# Mutations in a minibinder against a bacterial N-6 adenine-specific DNA methylase

The starting design is a helical minibinder of 83 residues that sits against a bacterial N-6 adenine-specific DNA methylase, mainly through its second and fourth helices. All structures and binding effects here are computed rather than measured, and may be mistaken.

Target sequence: MGGVLNMDPVLIQALQEVSDPEFPISIVDMGLIYGVEMQGNTAHVTMTYTSTGCGCMQWIESDIKKRLLQEESVLEVEIEVVWSPAWTVDQMSEAGKKILKSWGVSSK

Starting binder sequence: SRRRLVERFIERRARFLRRLIERVRNREDRREYRRALERIRDRLVELILEKMPGASPEEIEDFIRRAYAFRLLFRLIEERINQ

Co-folded model of the target and the binder:
Amino acid sequence: MGGVLNMDPVLIQALQEVSDPEFPISIVDMGLIYGVEMQGNTAHVTMTYTSTGCGCMQWIESDIKKRLLQEESVLEVEIEVVWSPAWTVDQMSEAGKKILKSWGVSSK
Amino acid sequence: SRRRLVERFIERRARFLRRLIERVRNREDRREYRRALERIRDRLVELILEKMPGASPEEIEDFIRRAYAFRLLFRLIEERINQ
């Protein structure tokens, strides 16, 4: 409901353990998470993807739910996928960019 | 075997990228892109085998077409060719 996206520190730290399946980079380091907050006992995640891959999206979302449900306060997980603003490589963390560069896939 | 089948589907996509890599003038860049392509191929084979064990050939092909690792590599190569 709100137009401001929050980054709950406990939930974002948990999401560091969820990796992108194509690269060994956390979805947080990939810059895919736009917001994550508790609404009652429901963790609400707002996120994006770099591109559409039907199987990849399902796997990432399943891993997100599995990981967040391990948190004591979380009884449900709702994921909202947004495509605006569009993902760009500039959204990646320094650690994520370093991993991408080691694979030879970096723009710089 | 199922691994060989998956490898053949991935190779169809990789073949296109391999031809593009050879158009890059800088030798070190070509070497780096070839290595990146090998890493991506290996990763996607393992991913498909692990996560898509019952997938049809069509589903495997669709996944490969949409894989962003290949798309990112393609963009990098294309930019380098134009320099």
């Amino acid at each position: 409901m709100g137009g401001v996206l929050n980054m709950d520190p406990v939930l974002i730290q948990a999401l560091q353990e969820v990796s992108d399946p194509e690269f060994p980079i956390s979805i947080v380091d990939m810059g895919l998470i736009y917001g994550v907050e508790m609404q009652g006992n429901t963790a609400h995640v707002t996120m994006t993807y770099t591109s559409t891959g039907c199987g990849c999206m399902q796997w990432i979302e399943s891993d997100i739910k599995k990981r967040l449900l391990q948190e004591e306060s979380v009884l449900e997980v709702e994921i909202e996928v947004v495509w605006s603003p569009a993902w760009t490589v500039d959204q990646m963390s320094e650690a994520g960019k370093k991993i991408l560069k080691s694979w030879g896939v970096s723009s710089k | 075997s199922r691994r060989r089948l998956v490898e053949r589907f991935i190779e169809r996509r990789a073949r296109f990228l391999r031809r593009l890599i050879e158009r890059v003038r800088n030798r070190e860049d070509r070497r780096e892109y070839r290595r990146a392509l090998e890493r991506i191929r290996d990763r996607l084979v393992e991913l498909i085998l692990e996560k898509m064990p019952g997938a049809s050939p069509e589903e495997i092909e669709d996944f490969i077409r949409r894989a962003y690792a290949f798309r990112l590599l393609f963009r990098l190569i294309e930019e380098r060719i134009n320099q």

Binder helix 2 runs from target Ser102, Trp103 and Gly104, past the target loop containing Pro21 and Glu22, to target Trp59, which also meets binder Met52 and Phe63. At the start of helix 4, the backbone of binder Tyr68 and Ala69 hydrogen-bonds to target Glu22. Farther along, binder Leu72 and Leu76 rest on target Val105. Each round mutates the best binder so far, called the parent.

## Round 1: Arg39 to Glu

Mutating Arg39 to Glu is predicted to impair binding. In the parent, this helix 2 arginine hydrogen-bonds to the backbone of target Ser102 and lies against target Trp103. Glutamate is shorter and cannot donate that bond, a plausible cause, although the variant cannot be placed reliably on the target.

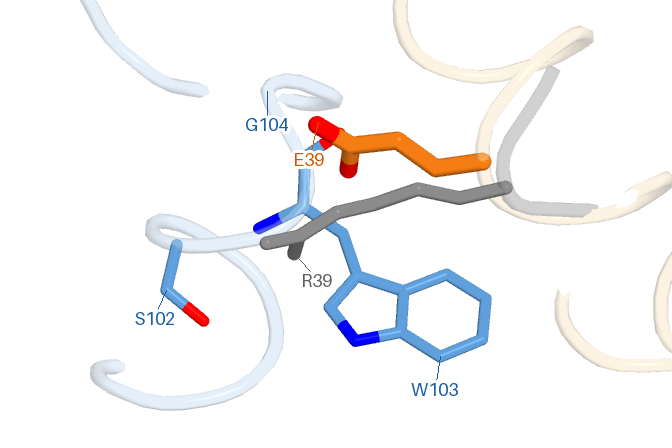
Arg39 to Glu, with the old side chain in gray, the new one in orange, and target Ser102, Trp103 and Gly104 in blue. Only one of the repeated predictions is pictured each time, with dashes for its possible hydrogen bonds; the discussion ignores those that don't recur across predictions.

## Round 2: Leu47 to Glu and Met52 to Leu

With Leu47 to Glu and Met52 to Leu together, predicted affinity is far lower. Both original residues touch target Trp59, and binder Leu47 also meets target Pro21 and Glu22. The new contacts are uncertain. A carboxylate may suit this partly hydrophobic, partly acidic patch poorly, but the round does not separate the mutations.

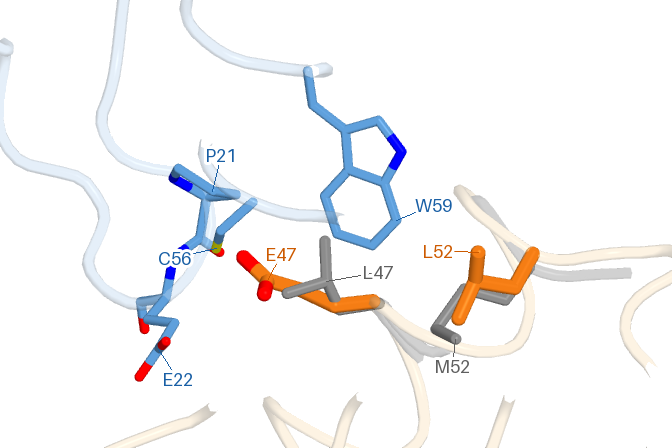
Leu47 to Glu and Met52 to Leu, overlaid on the parent's pose beside target Pro21, Glu22, Cys56 and Trp59.

## Round 3: Arg35 to Lys and Ala36 to Lys

The variant combining Arg35 to Lys and Ala36 to Lys is less likely to bind, by the model. On helix 2, Arg35 has no stable target contact, whereas Ala36 sits against target Gly104. A long lysine might crowd that close approach, though the paired mutations and an unresolved pose leave this open.

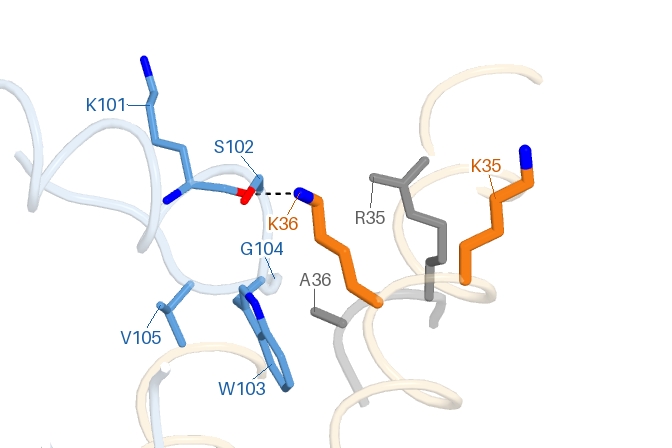
Arg35 to Lys and Ala36 to Lys near target Lys101 through Val105.

## Round 4: Arg43 to Phe

Predicted affinity is lower for Arg43 to Phe. From the middle of helix 2, the arginine hydrogen-bonds to the backbone of target Pro21 and contacts target Glu22 and Trp103. Phenylalanine yields no dependable pose, perhaps because a rigid, neutral ring replaces a flexible positive group beside the target glutamate.

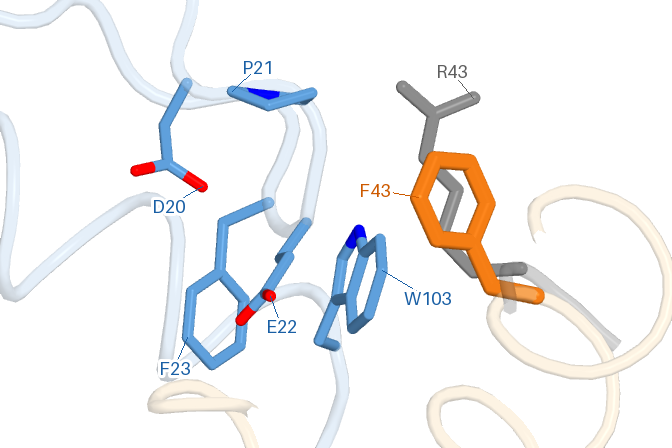
Arg43 to Phe beside target Asp20 through Phe23 and Trp103.

## Round 5: Leu72 to Glu

Leu72 to Glu leaves predicted affinity about the same, and the parent stays. The glutamate on helix 4 still touches target Val105. Elsewhere, binder Ile40, Leu44 and Tyr68 lose contact with target Trp103, Glu22 and Met30, respectively, suggesting that this parent can spare some packing.

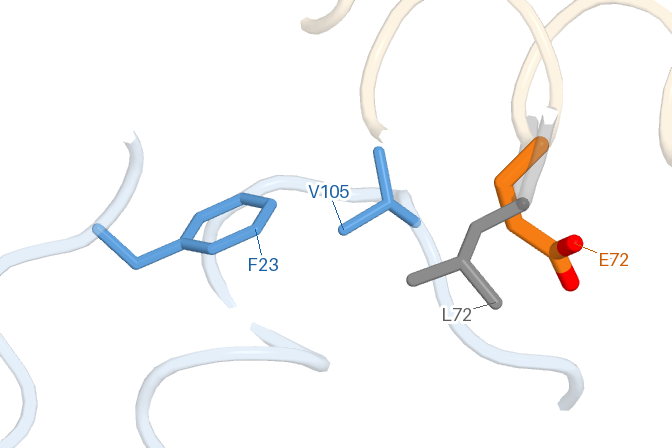
Leu72 to Glu with target Phe23 and Val105.

## Round 6: Arg43 to Lys

With Arg43 to Lys, the design is about as likely to bind, by the model, and the mutation is not kept. Lysine loses the hydrogen bond to target Pro21 but still lies against target Glu22 and Trp103. Taken with round 4, this suggests that a long, positive side chain matters more than that bond.

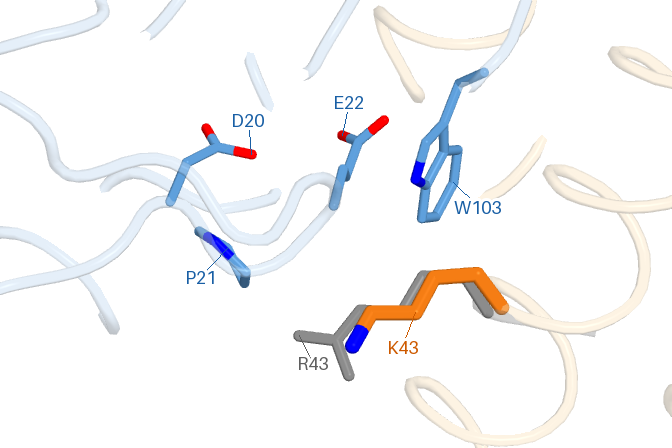
Arg43 to Lys beside target Asp20, Pro21, Glu22 and Trp103.

## Round 7: Lys51 to Tyr and Ala69 to Arg

Together, Lys51 to Tyr and Ala69 to Arg are predicted to impair binding severely. In the parent, Lys51 leans on target Trp59, while Ala69 touches target Phe23 and bonds through its backbone to target Glu22. The variant has no reliable placement. Arginine may be too large for the alanine's space, but either mutation could be responsible.

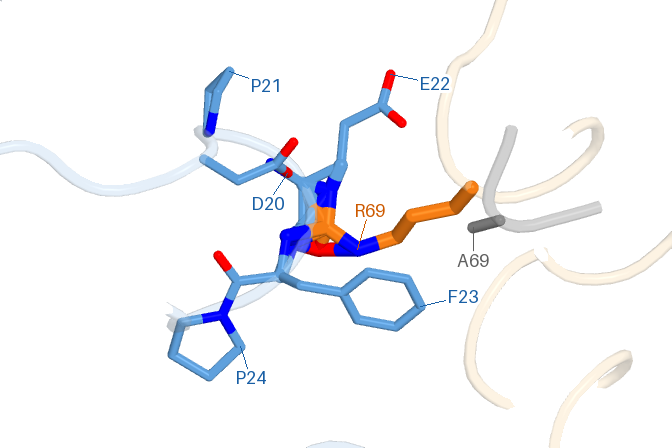
Ala69 to Arg against target Asp20 through Pro24.

## Round 8: Leu76 to Phe

Leu76 to Phe is predicted to improve binding, and this variant becomes the parent. Like leucine, the phenylalanine on helix 4 contacts target Val105, Ser106 and Ser107, and its broad ring may cover that loop more fully. Binder Tyr33 also gains a hydrogen bond to the backbone of target Ser106.

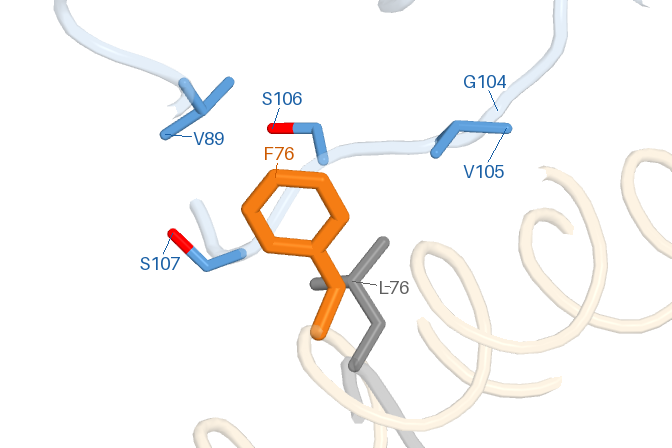
Leu76 to Phe with target Val89 and Gly104 through Ser107.

## Round 9: Arg39 to Tyr and Arg71 to Lys

Predicted affinity falls sharply with Arg39 to Tyr and Arg71 to Lys. Tyrosine touches target Pro24 and Trp103 but lacks the arginine's bond to target Ser102. On helix 4, Arg71 hydrogen-bonds to target Ser51, which lysine only grazes.

Although binder Phe76 gains contact with target Leu100, binder Ile40 and Arg43 come off target Trp103, and binder Tyr33 loses its bond to target Ser106. The lost bonds and packing probably contribute, but neither mutation can be singled out.

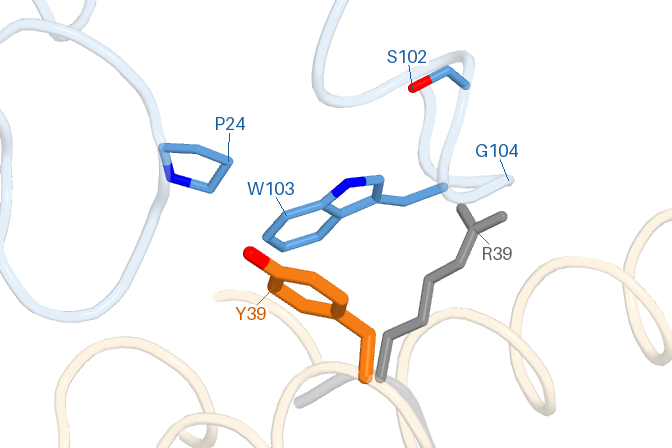
Arg39 to Tyr near target Pro24, Ser102, Trp103 and Gly104.

## Round 10: Ala36 to Gly

Ala36 to Gly gives higher predicted affinity and joins Phe76 in the parent. The alanine's contact with target Gly104 gives way to a hydrogen bond between the backbones of binder Gly36 and target Trp103. Glycine usually costs helix stability, but removing the methyl group appears to let the chains approach more closely.

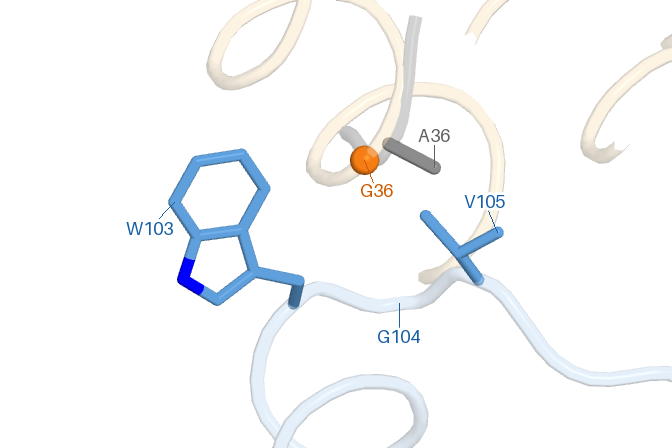
Ala36 to Gly opposite target Trp103, Gly104 and Val105.

## Round 11: Leu47 to Phe

By the model, Leu47 to Phe makes the design less likely to bind. Either side chain contacts target Pro21 and Trp59, but with the ring present, binder Phe63 loses its hold on that tryptophan. Binder Arg43 gains hydrogen bonds to the backbone of target Asp20 and Phe23, which apparently do not offset the disturbed packing.

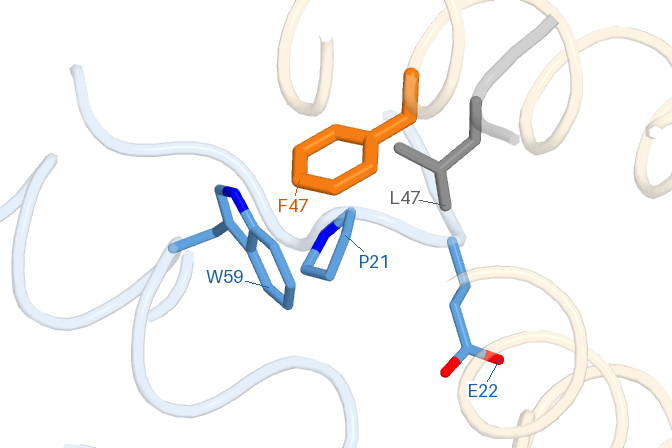
Leu47 to Phe beside target Pro21, Glu22 and Trp59.

## Round 12: Ala69 to His

Ala69 to His is predicted to impair binding greatly. Histidine keeps the alanine's contacts with target Glu22 and Phe23 and adds hydrogen bonds to that glutamate. However, binder Arg43 and Leu44 no longer touch target Glu22, so the larger residue may disrupt how the loop fits against helix 2.

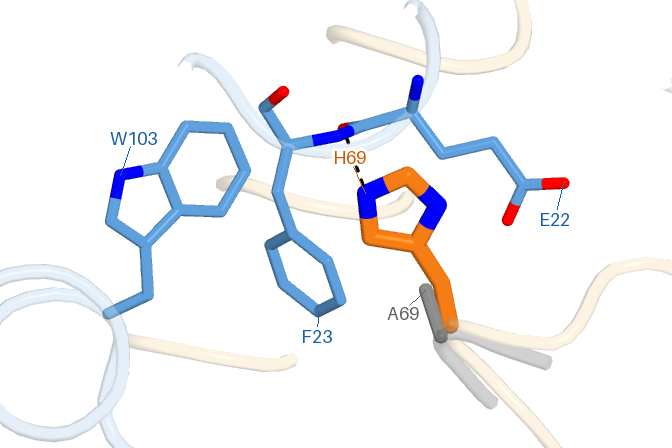
Ala69 to His with target Glu22, Phe23 and Trp103.

## Round 13: Met52 to Leu and Tyr68 to Ser

Combining Met52 to Leu with Tyr68 to Ser raises predicted affinity, and both are carried forward. Leucine, in the loop after helix 2, touches target Trp59 as methionine does. Serine keeps the backbone bond to target Glu22 but gives up the tyrosine's hydrogen bond to target Asp20 and its packing, including against target Phe23, Met30 and Thr50.

Meanwhile, binder Arg71 gains a bond to the backbone of target Thr52, binder Leu72 reaches target Trp87, and binder Phe76 replaces Leu72 against target Leu100. Helix 4 may be seating better, though this round alone cannot assign the gain.

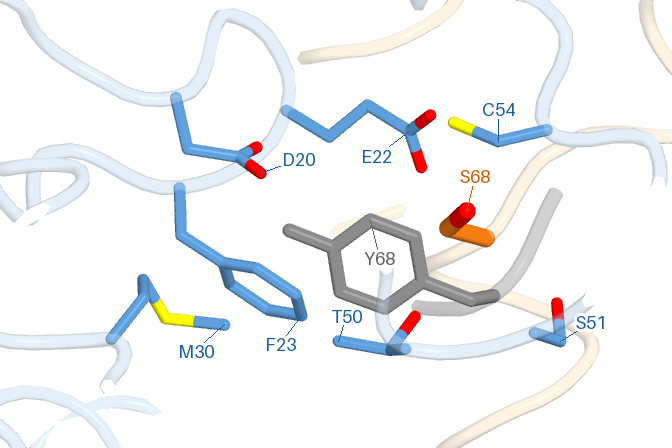
Tyr68 to Ser among target Asp20, Glu22, Phe23, Met30, Thr50, Ser51 and Cys54.

## Round 14: Leu52 to Met

Reverting Leu52 to Met has little effect on predicted affinity, so the parent keeps leucine. Both hydrophobic side chains rest on target Trp59. Their equivalence points to Tyr68 to Ser as the source of the preceding gain.

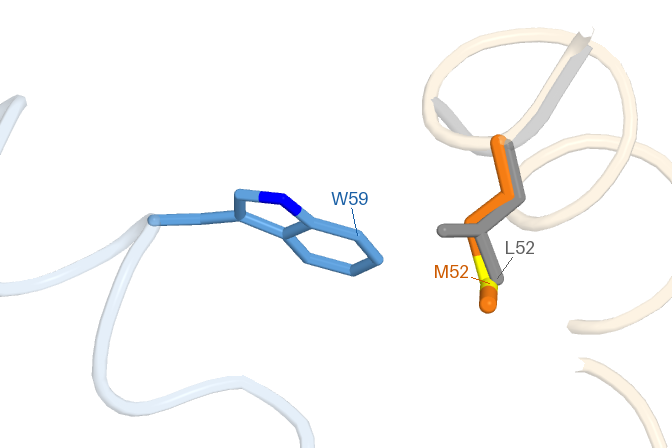
Leu52 to Met beside target Trp59.

## Round 15: Leu52 to Met and Ala67 to Ser

Leu52 to Met with Ala67 to Ser is predicted to leave binding essentially unchanged, and neither is kept. Methionine again meets target Trp59. In the loop before helix 4, serine hydrogen-bonds to target Glu22, which alanine scarcely reaches. The new bond may only repay the cost of displacing water.

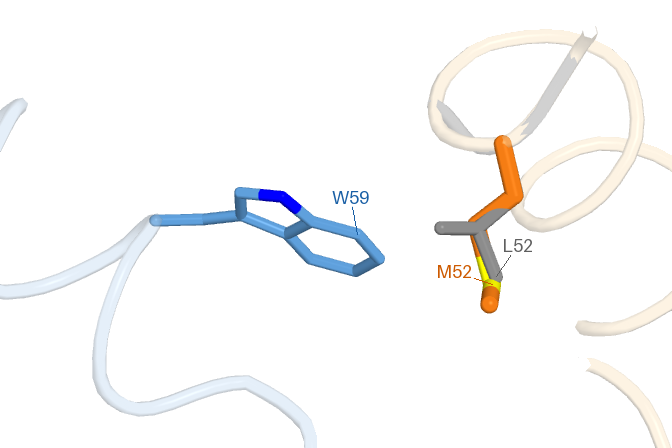
Leu52 to Met against target Trp59.

## Round 16: Ser68 to Asn

Predicted affinity is lower with Ser68 to Asn. Asparagine retains the backbone bond to target Glu22 and adds hydrogen bonds to target Thr50 and Ser51, while binder Arg80 reaches target Lys108. These contacts do not explain the decline, but serine's advantage over both asparagine and tyrosine suggests that small size matters here.

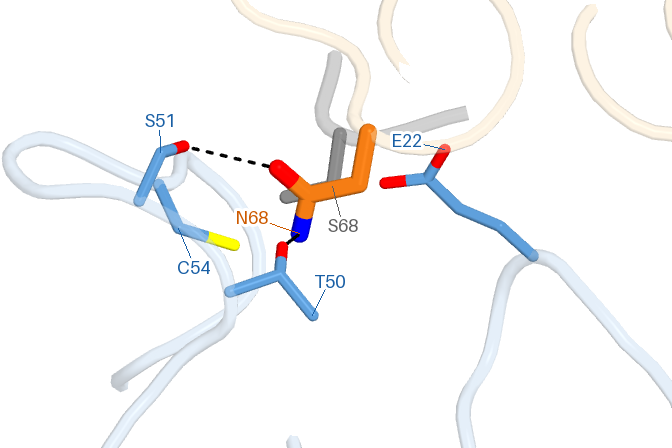
Ser68 to Asn near target Glu22, Thr50, Ser51 and Cys54.

## Round 17: Phe76 to Ile

The Phe76 to Ile variant is much less likely to bind, by the model. Isoleucine still touches target Val105 through Ser107 but misses target Val89 and Leu100, although binder Leu72 picks up the latter. The shorter, branched side chain seems unable to span this hydrophobic patch.

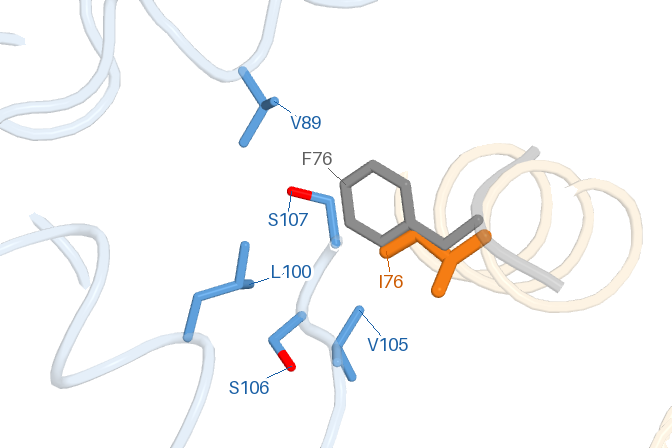
Phe76 to Ile with target Val89, Leu100 and Val105 through Ser107.

## Round 18: Arg71 to Asn and Phe76 to Leu

Pairing Arg71 to Asn with Phe76 to Leu lowers predicted affinity steeply. Asparagine makes no lasting contact, forfeiting the arginine's bonds to target Ser51 and Thr52, and leucine falls short of target Val89 and Leu100. Both losses may contribute, and a new bond from binder Ser68 to target Glu22 does not compensate.

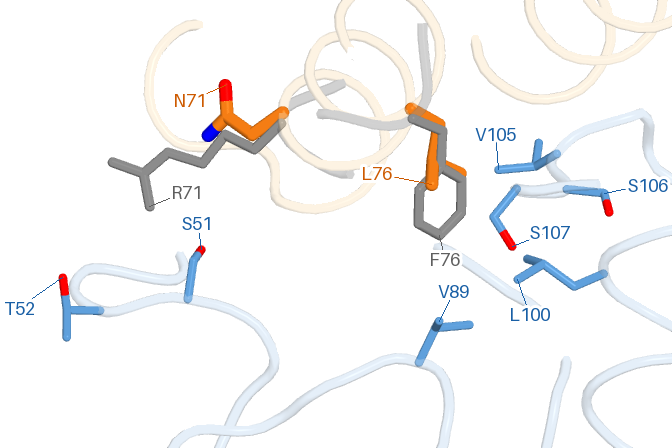
Arg71 to Asn and Phe76 to Leu with target Ser51, Thr52, Val89, Leu100 and Val105 through Ser107.

## Round 19: Ala69 to His

Ala69 to His, now beside binder Ser68, is again predicted to impair binding severely. Histidine adds a bond to the backbone of target Glu22, and binder Leu47 and Ser68 gain contacts. Yet binder Arg43 and Leu44 again leave target Glu22, and binder Ile40 leaves target Trp103. A smaller neighbor apparently does not make room for the ring, and the parent stands.

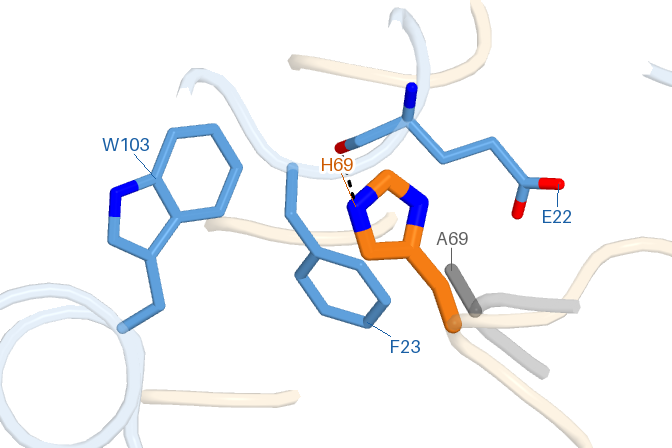
Ala69 to His beside target Glu22, Phe23 and Trp103.

## The best design and what the predictions favor

The best design comes from round 13 and carries Ala36 to Gly, Met52 to Leu, Tyr68 to Ser and Leu76 to Phe. Its modelled interface is confident, and its predicted affinity is far higher than that of the starting design.

Final binder sequence: SRRRLVERFIERRARFLRRLIERVRNREDRREYRRGLERIRDRLVELILEKLPGASPEEIEDFIRRASAFRLLFRFIEERINQ

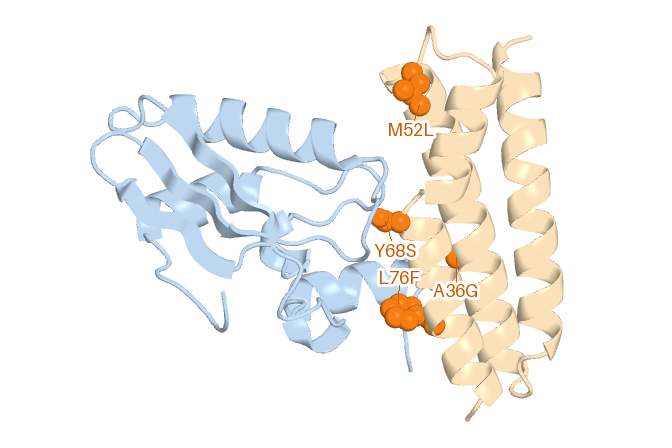
The final complex, with the target in pale blue, the binder in pale orange, and side chains that differ from the start as orange spheres.

The predictions favor small residues where the binder comes close to the target's loops: Gly36 opposite target Trp103 and Gly104, and Ser68 and Ala69, whose backbone holds target Glu22. Bulk at these positions is best avoided, even when it adds hydrogen bonds.

The hydrophobic patches call for different sizes. An aromatic ring is favored at binder position 76, reaching target Val89 and Leu100 where leucine and isoleucine fall short. Beside target Trp59, leucine is preferred to phenylalanine at binder position 47, while leucine and methionine serve equally at position 52.

Long, positive side chains are favored along the target's loops. Binder position 43 accepts arginine or lysine beside target Glu22 but fares worse with phenylalanine. Binder Arg39, bonding to target Ser102, is preferred to an acidic residue. The predictions also support keeping binder Arg71 against target Ser51 and Thr52, although its replacements appear only in paired mutations.